Side-chain edits in a minibinder against RutR

The starting design was a helical minibinder of 76 residues, modelled against the bacterial HTH-type transcriptional regulator RutR. All structures and binding effects described here were computed, and experiments might show something different.

Target sequence: MTENHSVSPGPGRPKDPAKREAILGAAQVLFLGNGYEGSSMEAIAAEAGVSKLTLYSHFKDKEALFSAAVKTTCETRLPRRLFQVEADCDIETVLLAIGGAFNELVNSPESIGLHRVMVAMATHNPGLVKMFFDAGPQQLLCDLQQLFTTANTLGLLEVDDPLRAAEHFCSLIKGAQHFRLLVGYAEAPTDEEGSLHVRDAVSVFLRAYRR

Starting binder sequence: SAKDALREVFRYLRENPDASASTSFRFVLRKLEEFLEENSGGGGFSEEDIDYLFMIFMILFFLLYEMFREKLDRYQ

Modelled complex:
Amino acid sequence: MTENHSVSPGPGRPKDPAKREAILGAAQVLFLGNGYEGSSMEAIAAEAGVSKLTLYSHFKDKEALFSAAVKTTCETRLPRRLFQVEADCDIETVLLAIGGAFNELVNSPESIGLHRVMVAMATHNPGLVKMFFDAGPQQLLCDLQQLFTTANTLGLLEVDDPLRAAEHFCSLIKGAQHFRLLVGYAEAPTDEEGSLHVRDAVSVFLRAYRR
Amino acid sequence: SAKDALREVFRYLRENPDASASTSFRFVLRKLEEFLEENSGGGGFSEEDIDYLFMIFMILFFLLYEMFREKLDRYQ
């Protein structure tokens, strides 16, 4: 049997990262300049110097491309970092830091303002509120899920369901005070009140999840 | 319109690359609030408005996540 050479590069090769970046750059330029509706996939492909077929191999539609361009624009402000745990860390200290930051965030005027808008929109468009809710906390939950998976593997915690543990943690950190603040029943906690609550919430969590 | 609100948001982000996540968030939220006040007549939103509103919400959540990371860095 003689050896045959195949030279035919086929469609469907792994996406070229340089082409992906060129597409995102072009999308940012056109969306910022012309808006979402004033930008076409054809114009973006031309601006990026790729074929329309190549563009669709990276992004299935304009909404997907827009979402990625928005994410990329936001991410250039800060590098992305995941929560880190190592085998010799003090898991309580890690959870106190994360819980403290999360408690400050959810009680912040920014977060409360956004959630009040969400509540006001609920009767007008429950589908949009659902998309908002499903998309909004997802990144934090993914990061926490990864944290608890790693903590379980390292023996720092005993976690059967890392996603459920992340949900438990977030619920404990919010506590009853978050809802009272949201509806205007209470004012934002002082730093001291927030710190005391976070320590209590982490204590409860650890009683459920420590080895 | 929701389209006009999103255009203002994109202009702001382009013109203010060094603004903090908190400052940017407050600007974007105000644009959303202005749109909702102008359209408080009680009907649903058009399909086109829903698409633009979804993009504004995505921007708000990316900024909120950025604020979370900034707060977390202060604890670590």

The binder's first helix lay against target Phe31, Leu32 and Phe66, and its second against target Glu110, Leu114, Val117 and Met121. Its long third helix ran along a largely hydrophobic surface, from target Leu128 and Phe132 to Ala101 and Leu105. Each candidate was made from, and compared with, the best design up to that point, called the current lead.

The first candidate carried N16F+L36S. Binder Asn16, in a loop, had no steady target contact, while binder Leu36, in the second helix, rested on target Met121. The pair was predicted to make no difference to binding and was not kept. Phe16 found no partner, and Ser36 still reached Met121. Binder Leu32 and Phe45 also met that methionine, perhaps compensating for the smaller side chain.

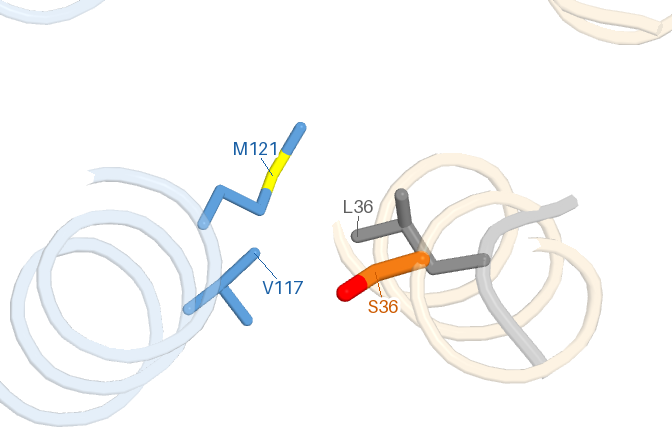
L36S beside target Val117 and Met121, with the old side chain gray, the new one orange and target residues blue. Each close-up shows one of several predicted models, with close polar atoms joined by dashes; a bond that most other predictions lack is treated as absent in the text.

Y65I changed a third-helix tyrosine that lay against target Leu140. Introducing it increased the binder's predicted affinity, and this candidate became the current lead. Ile65 kept the Leu140 contact. Elsewhere, binder Phe54 gained target Phe132, binder Phe57 gained target Val117, and binder Phe45 formed a backbone hydrogen bond with target Asn125, although some packing on target Leu114 was lost. A compact aliphatic side chain may have let the helix settle more comfortably.

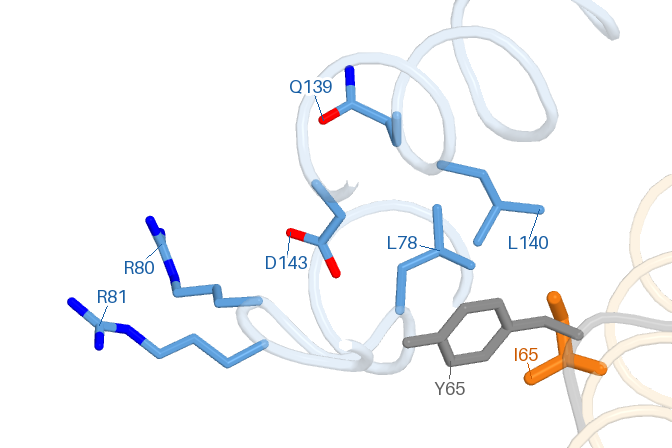
Y65I near target Leu78, Gln139, Leu140 and Asp143.

L60W+M67Y altered the third helix, where Leu60 touched target Leu114 and Met67 touched target Leu105 and Glu110. In the model, the pair was a large setback, and it was discarded. The binder could no longer be placed reliably, so no new contacts could be read. Either aromatic ring, or both, may have been too bulky for the space available.

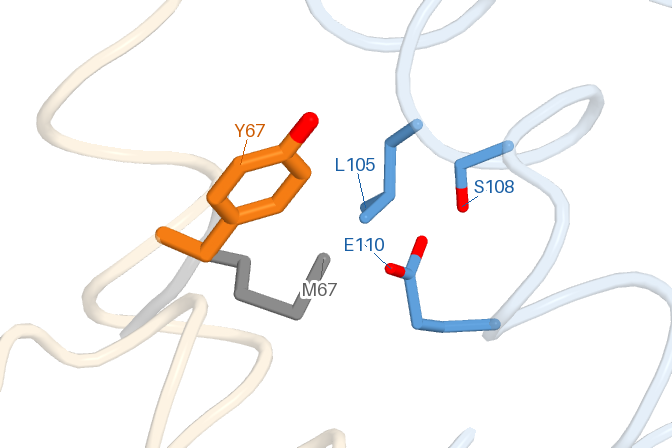
M67Y with target Leu105, Ser108 and Glu110.

E66Q replaced a third-helix glutamate that had no steady target contact in the current lead. Predicted affinity was essentially unchanged, and the edit was dropped. Gln66 also lacked a partner, which may explain why removing the charge mattered little.

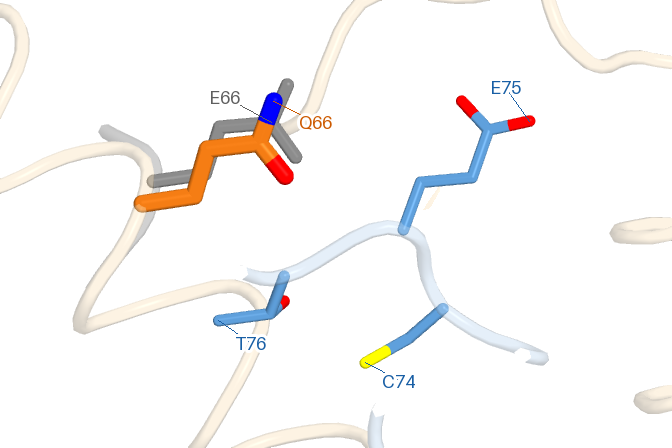
E66Q near target Cys74, Glu75 and Thr76.

F57L+R69Q also lay in the third helix. Phe57 contacted target Leu114, Val117, Met118, Met121, Leu128 and Phe132, while Arg69 lay against target Pro79 and Leu82. The pair was predicted to improve binding, and both edits joined Y65I in the current lead. Leu57 retained Met121, Leu128 and Phe132, Gln69 only grazed the arginine's former partners, and binder Leu36 gained target Val117. Fewer contacts at the edited positions thus accompanied a better prediction. Leucine may have relieved crowding, but neither edit was tried alone, so the credit could not be divided.

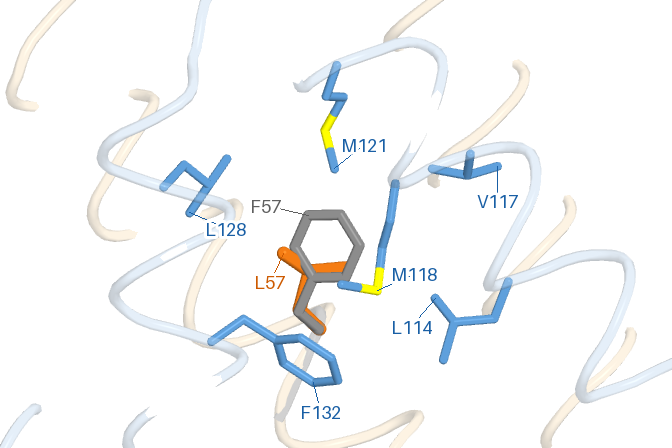
F57L among target Leu114, Val117, Met118, Met121, Leu128 and Phe132.

L29I changed a second-helix leucine resting on target Gly113. Introducing it left the computed affinity about the same, so the lead stood. Ile29 touched both Gly113 and target Leu114, while binder Arg26 lost its packing against target Glu110. The two hydrophobic isomers apparently covered this patch equally well.

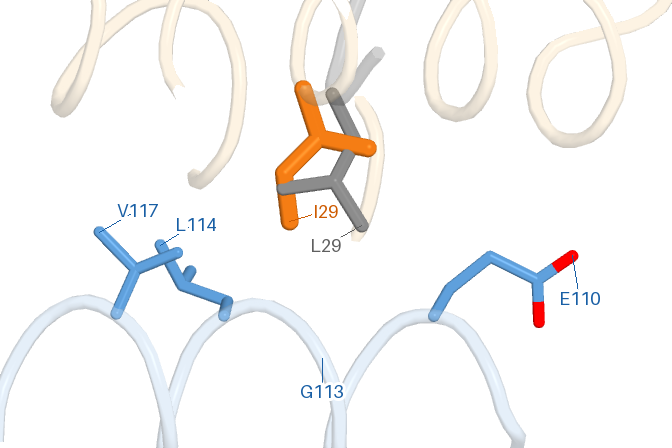
L29I facing target Glu110, Gly113, Leu114 and Val117.

D51K reversed the charge of a third-helix aspartate with no steady target contact. The predicted result was a neutral change, and it was not adopted. Lys51 reached target Glu63, a chemically suitable partner, but a flexible, probably exposed contact may be worth little.

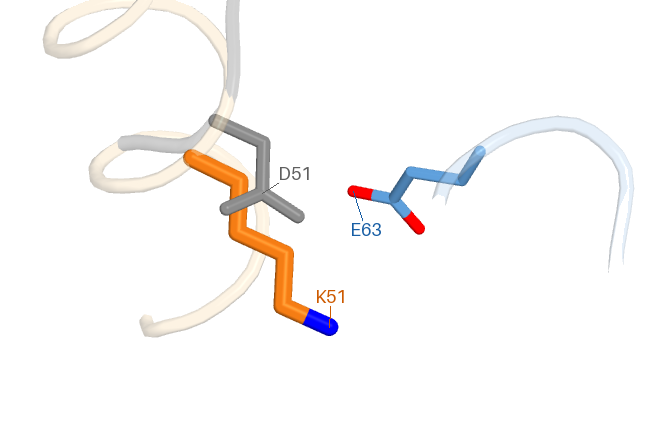
D51K beside target Glu63.

L32N replaced the binder's second-helix leucine that sat against target Val117. Modelled affinity was reduced, and the edit was rejected. Asn32 only brushed the valine. The likely cause was lost hydrophobic packing, since valine's side chain offers an amide no hydrogen-bonding partner in return.

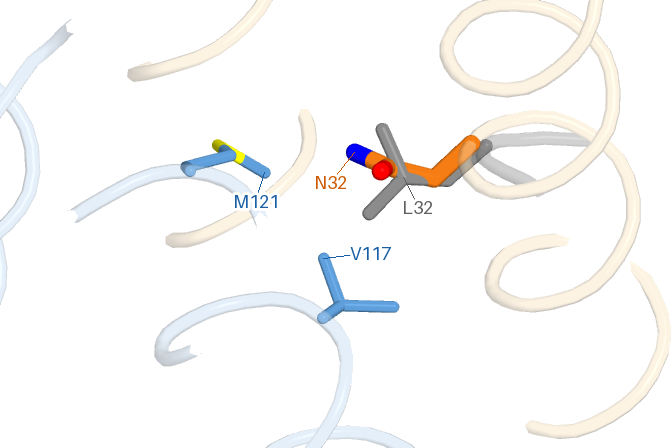
L32N near target Val117 and Met121.

F10E+D51K paired the charge reversal at the unpartnered Asp51 with an edit to first-helix Phe10, which touched target Phe31, Leu32, Gly35 and Phe66. The combination made no difference to predicted binding and was set aside. Glu10 kept only Gly35 from that group, but met target Tyr36 and hydrogen-bonded to its backbone. Lys51 formed a salt bridge with target Glu63. These polar contacts may have offset the lost aromatic packing, or that packing may have contributed little.

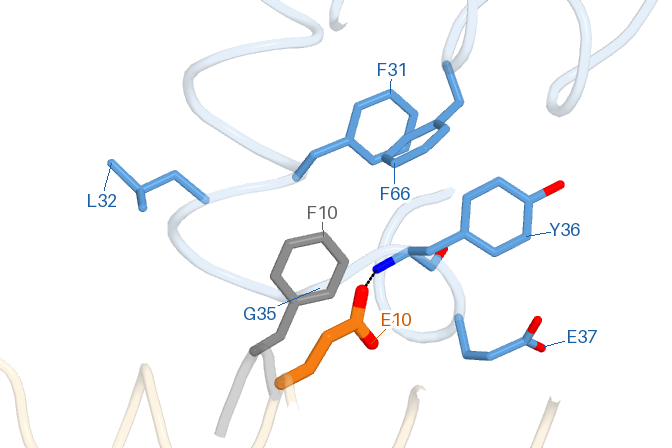
F10E among target Phe31, Leu32, Gly35, Tyr36, Glu37 and Phe66.

E66Q+Y75R changed two third-helix residues. In the current lead, binder Glu66 now formed a salt bridge with target Arg77. Tyr75 lay against target Ala97, Gly100, Ala101 and Glu104, hydrogen-bonding to the glutamate. Introducing the pair left predicted affinity unchanged, and it was not retained. Gln66 lost the bridge, while Arg75 covered the alanines and glycine and formed its own salt bridge with Glu104. Arginine's long stem and charged tip seemed able to fill both of tyrosine's roles.

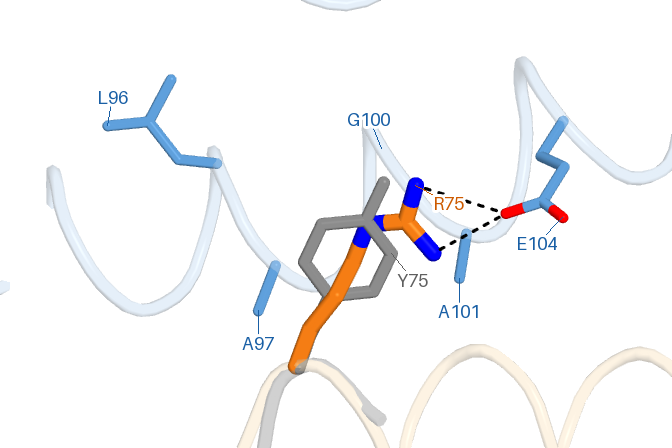
Y75R with target Ala97, Gly100, Ala101 and Glu104.

F62M+Y75R combined the same tyrosine replacement with an edit to third-helix Phe62, which leaned on target Arg77. This was computed to be a neutral change, leaving the lead in place. Met62 kept the Arg77 contact and Arg75 again paired with target Glu104, so each replacement appeared to preserve the old residue's function.

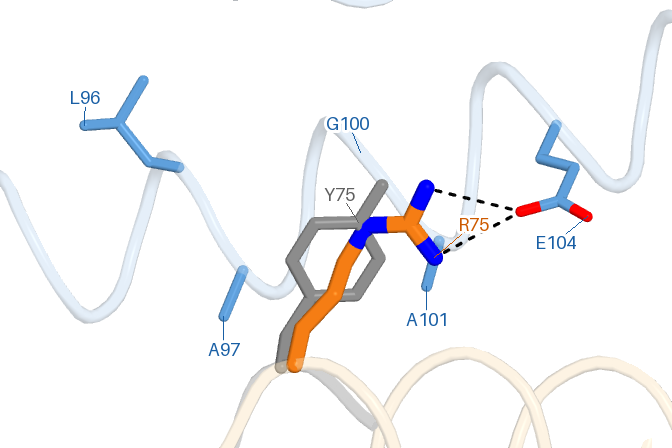
Y75R alongside target Leu96, Ala97, Gly100, Ala101 and Glu104.

F61W enlarged a third-helix ring that contacted target Phe132, Gly136, Pro137 and Leu140. Expected affinity was unchanged, and phenylalanine stayed. Trp61 touched the same residues. Because glycine has no side chain, the target helix probably offered room for a broad ring there, although the extra area brought no evident reward.

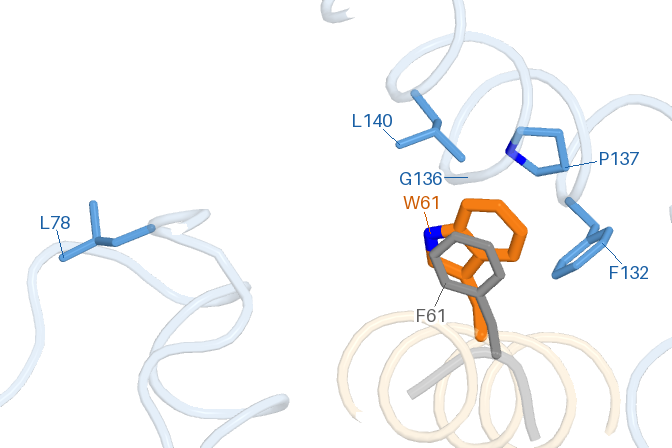
F61W against target Phe132, Gly136, Pro137 and Leu140.

G44E+Y75R joined the replacement of Tyr75, the partner of target Glu104, to an edit at loop residue Gly44, which only skimmed target His124 and Asn125. The pair had no computed effect on binding and was not carried forward. Glu44 remained just as peripheral, Arg75 repeated its salt bridge, and binder Ile50 lost contact with target Leu128. The added charge apparently found nothing to engage.

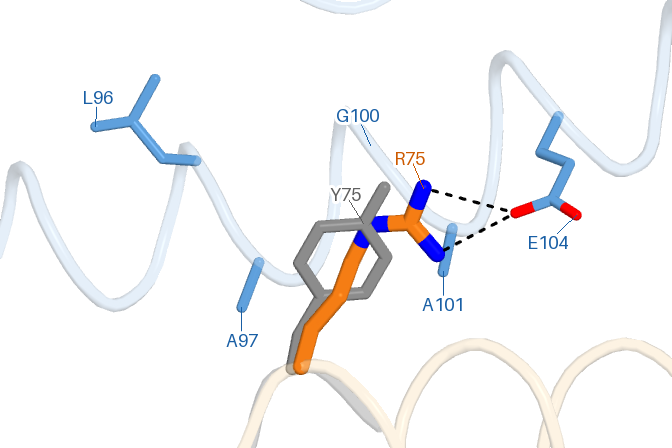
Y75R near target Ala97, Gly100, Ala101 and Glu104.

F61N+M67N replaced two third-helix residues: Phe61, on the target patch from Phe132 to Leu140, and Met67, against target Leu105 and Glu110. Introducing the pair greatly decreased predicted affinity, and it was discarded. Asn61 made only faint contact with target Phe132, Ala135 and Gly136, and Asn67 kept only Leu105. Binder Phe54 and Met58 also lost Phe132, and binder Leu57 lost target Met121. Short polar side chains probably left the hydrophobic surface poorly covered, though the share due to each edit was unknown.

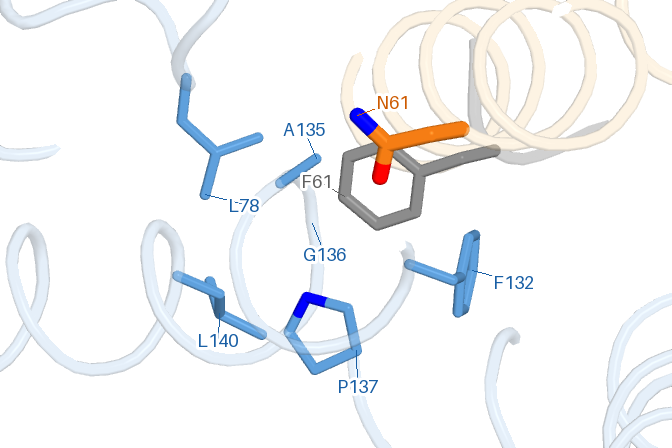
F61N with target Phe132, Ala135, Gly136, Pro137 and Leu140.

F62M was next tried alone, replacing the ring that leaned on target Arg77. The model indicated a neutral change, and the lead was unaltered. Met62 touched target Cys74 as well as Arg77, while binder Leu72 lost target Leu82. A flexible nonpolar chain seemed to serve as well as a ring.

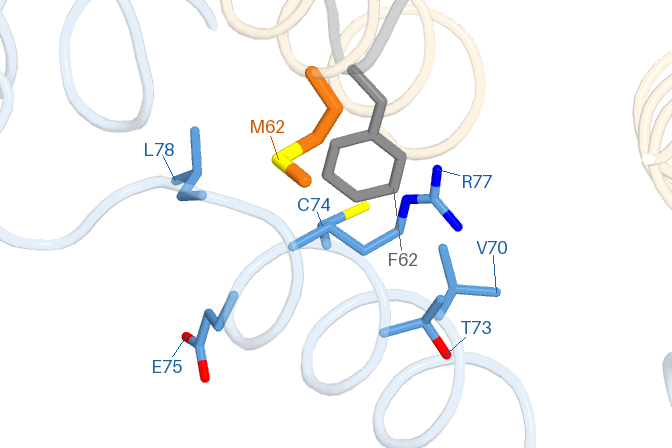
F62M near target Thr73, Cys74, Arg77 and Leu78.

D51K+F62M combined the edits at the unpartnered Asp51 and at Phe62, the neighbour of target Arg77. Predicted affinity was again about the same, and neither was kept. Lys51 bridged to target Glu63 and Met62 shifted to target Thr73 and Cys74, while binder Lys71 lost its salt bridge with target Glu104. Two individually neutral edits rearranged the contacts without adding up to a gain.

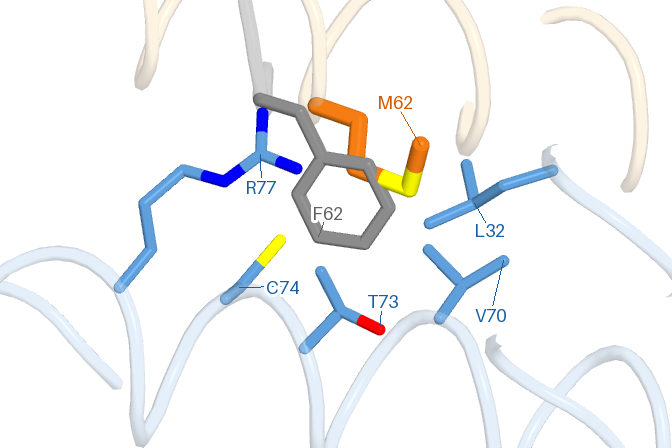
F62M beside target Val70, Thr73, Cys74 and Arg77.

K71I changed a third-helix lysine that lay along target Ala101, Glu104 and Leu105 and formed a salt bridge with the glutamate. It was predicted to make no difference to binding and was not adopted. Ile71 touched the same residues without the bridge, suggesting that nonpolar contact was sufficient here.

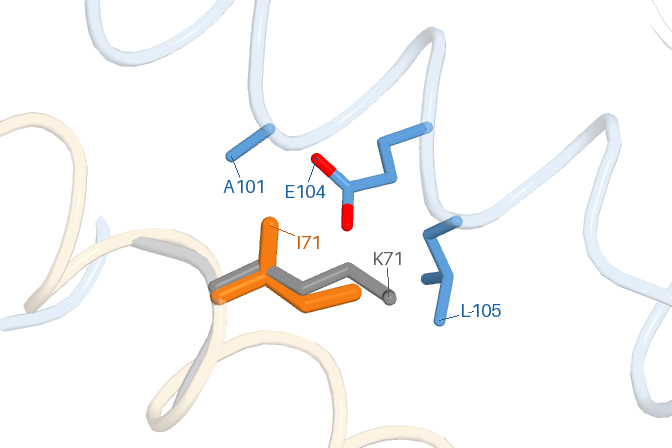
K71I against target Ala101, Glu104 and Leu105.

L29V+L64K altered second-helix Leu29, which rested on target Gly113, and third-helix Leu64, which lightly touched target Leu105, Glu110, Ser111 and Leu114. Introducing the pair sharply decreased modelled affinity, and it was rejected. Val29 moved to Leu114, Lys64 pressed against Leu105, and binder Phe45 lost its backbone hydrogen bond to target Asn125. Placing a charge against a hydrophobic surface may have been costly, but the shortening at position 29 could also have contributed.

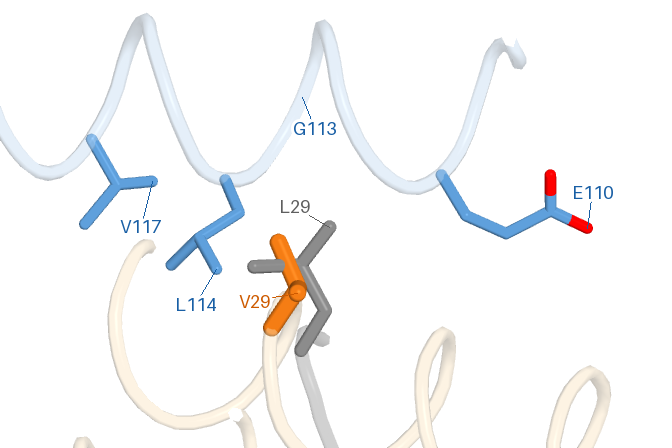
L29V near target Glu110, Gly113, Leu114 and Val117.

The best design overall carried F57L+Y65I+R69Q. It was predicted to bind far better than the starting design, with a confidently modelled interface.

Final binder sequence: SAKDALREVFRYLRENPDASASTSFRFVLRKLEEFLEENSGGGGFSEEDIDYLFMILMILFFLLIEMFQEKLDRYQ

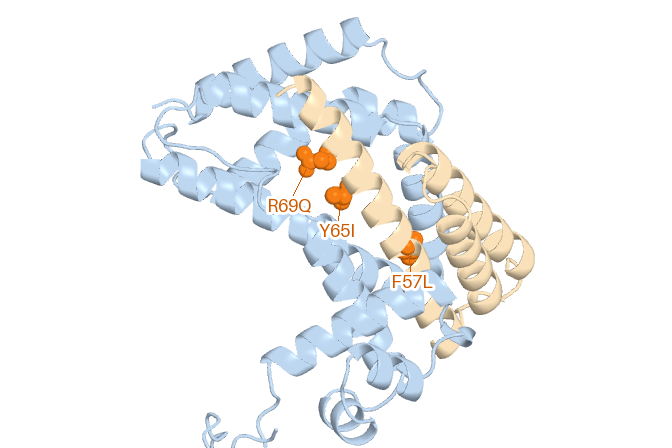
The final complex, with the target pale blue, the binder pale orange and side chains that differ from the start shown as orange spheres.

The predictions favored a well-fitted hydrophobic face on the binder's third helix, supported by the second. They preferred isoleucine to tyrosine at binder position 65, against target Leu140, and favored leucine at 57, against target Met121, Leu128 and Phe132, when accompanied by Gln69. Binder position 32 did better with leucine than asparagine against target Val117. Position 61 accepted phenylalanine or tryptophan over target Gly136 and Pro137, and position 29 accepted leucine or isoleucine over target Gly113.

Binder positions 10, 36, 51, 62, 66, 71 and 75 were more permissive, and new salt bridges with target Glu63 or Glu104 brought no predicted gain. The combinations to avoid were bulky aromatics at 60 and 67, short polar residues at 61 and 67, and valine at 29 with lysine at 64. Although those edits were tried only in pairs, the predictions favored keeping Leu60, Leu64 and Met67, medium-sized nonpolar side chains, facing the target surface around Leu105 and Leu114.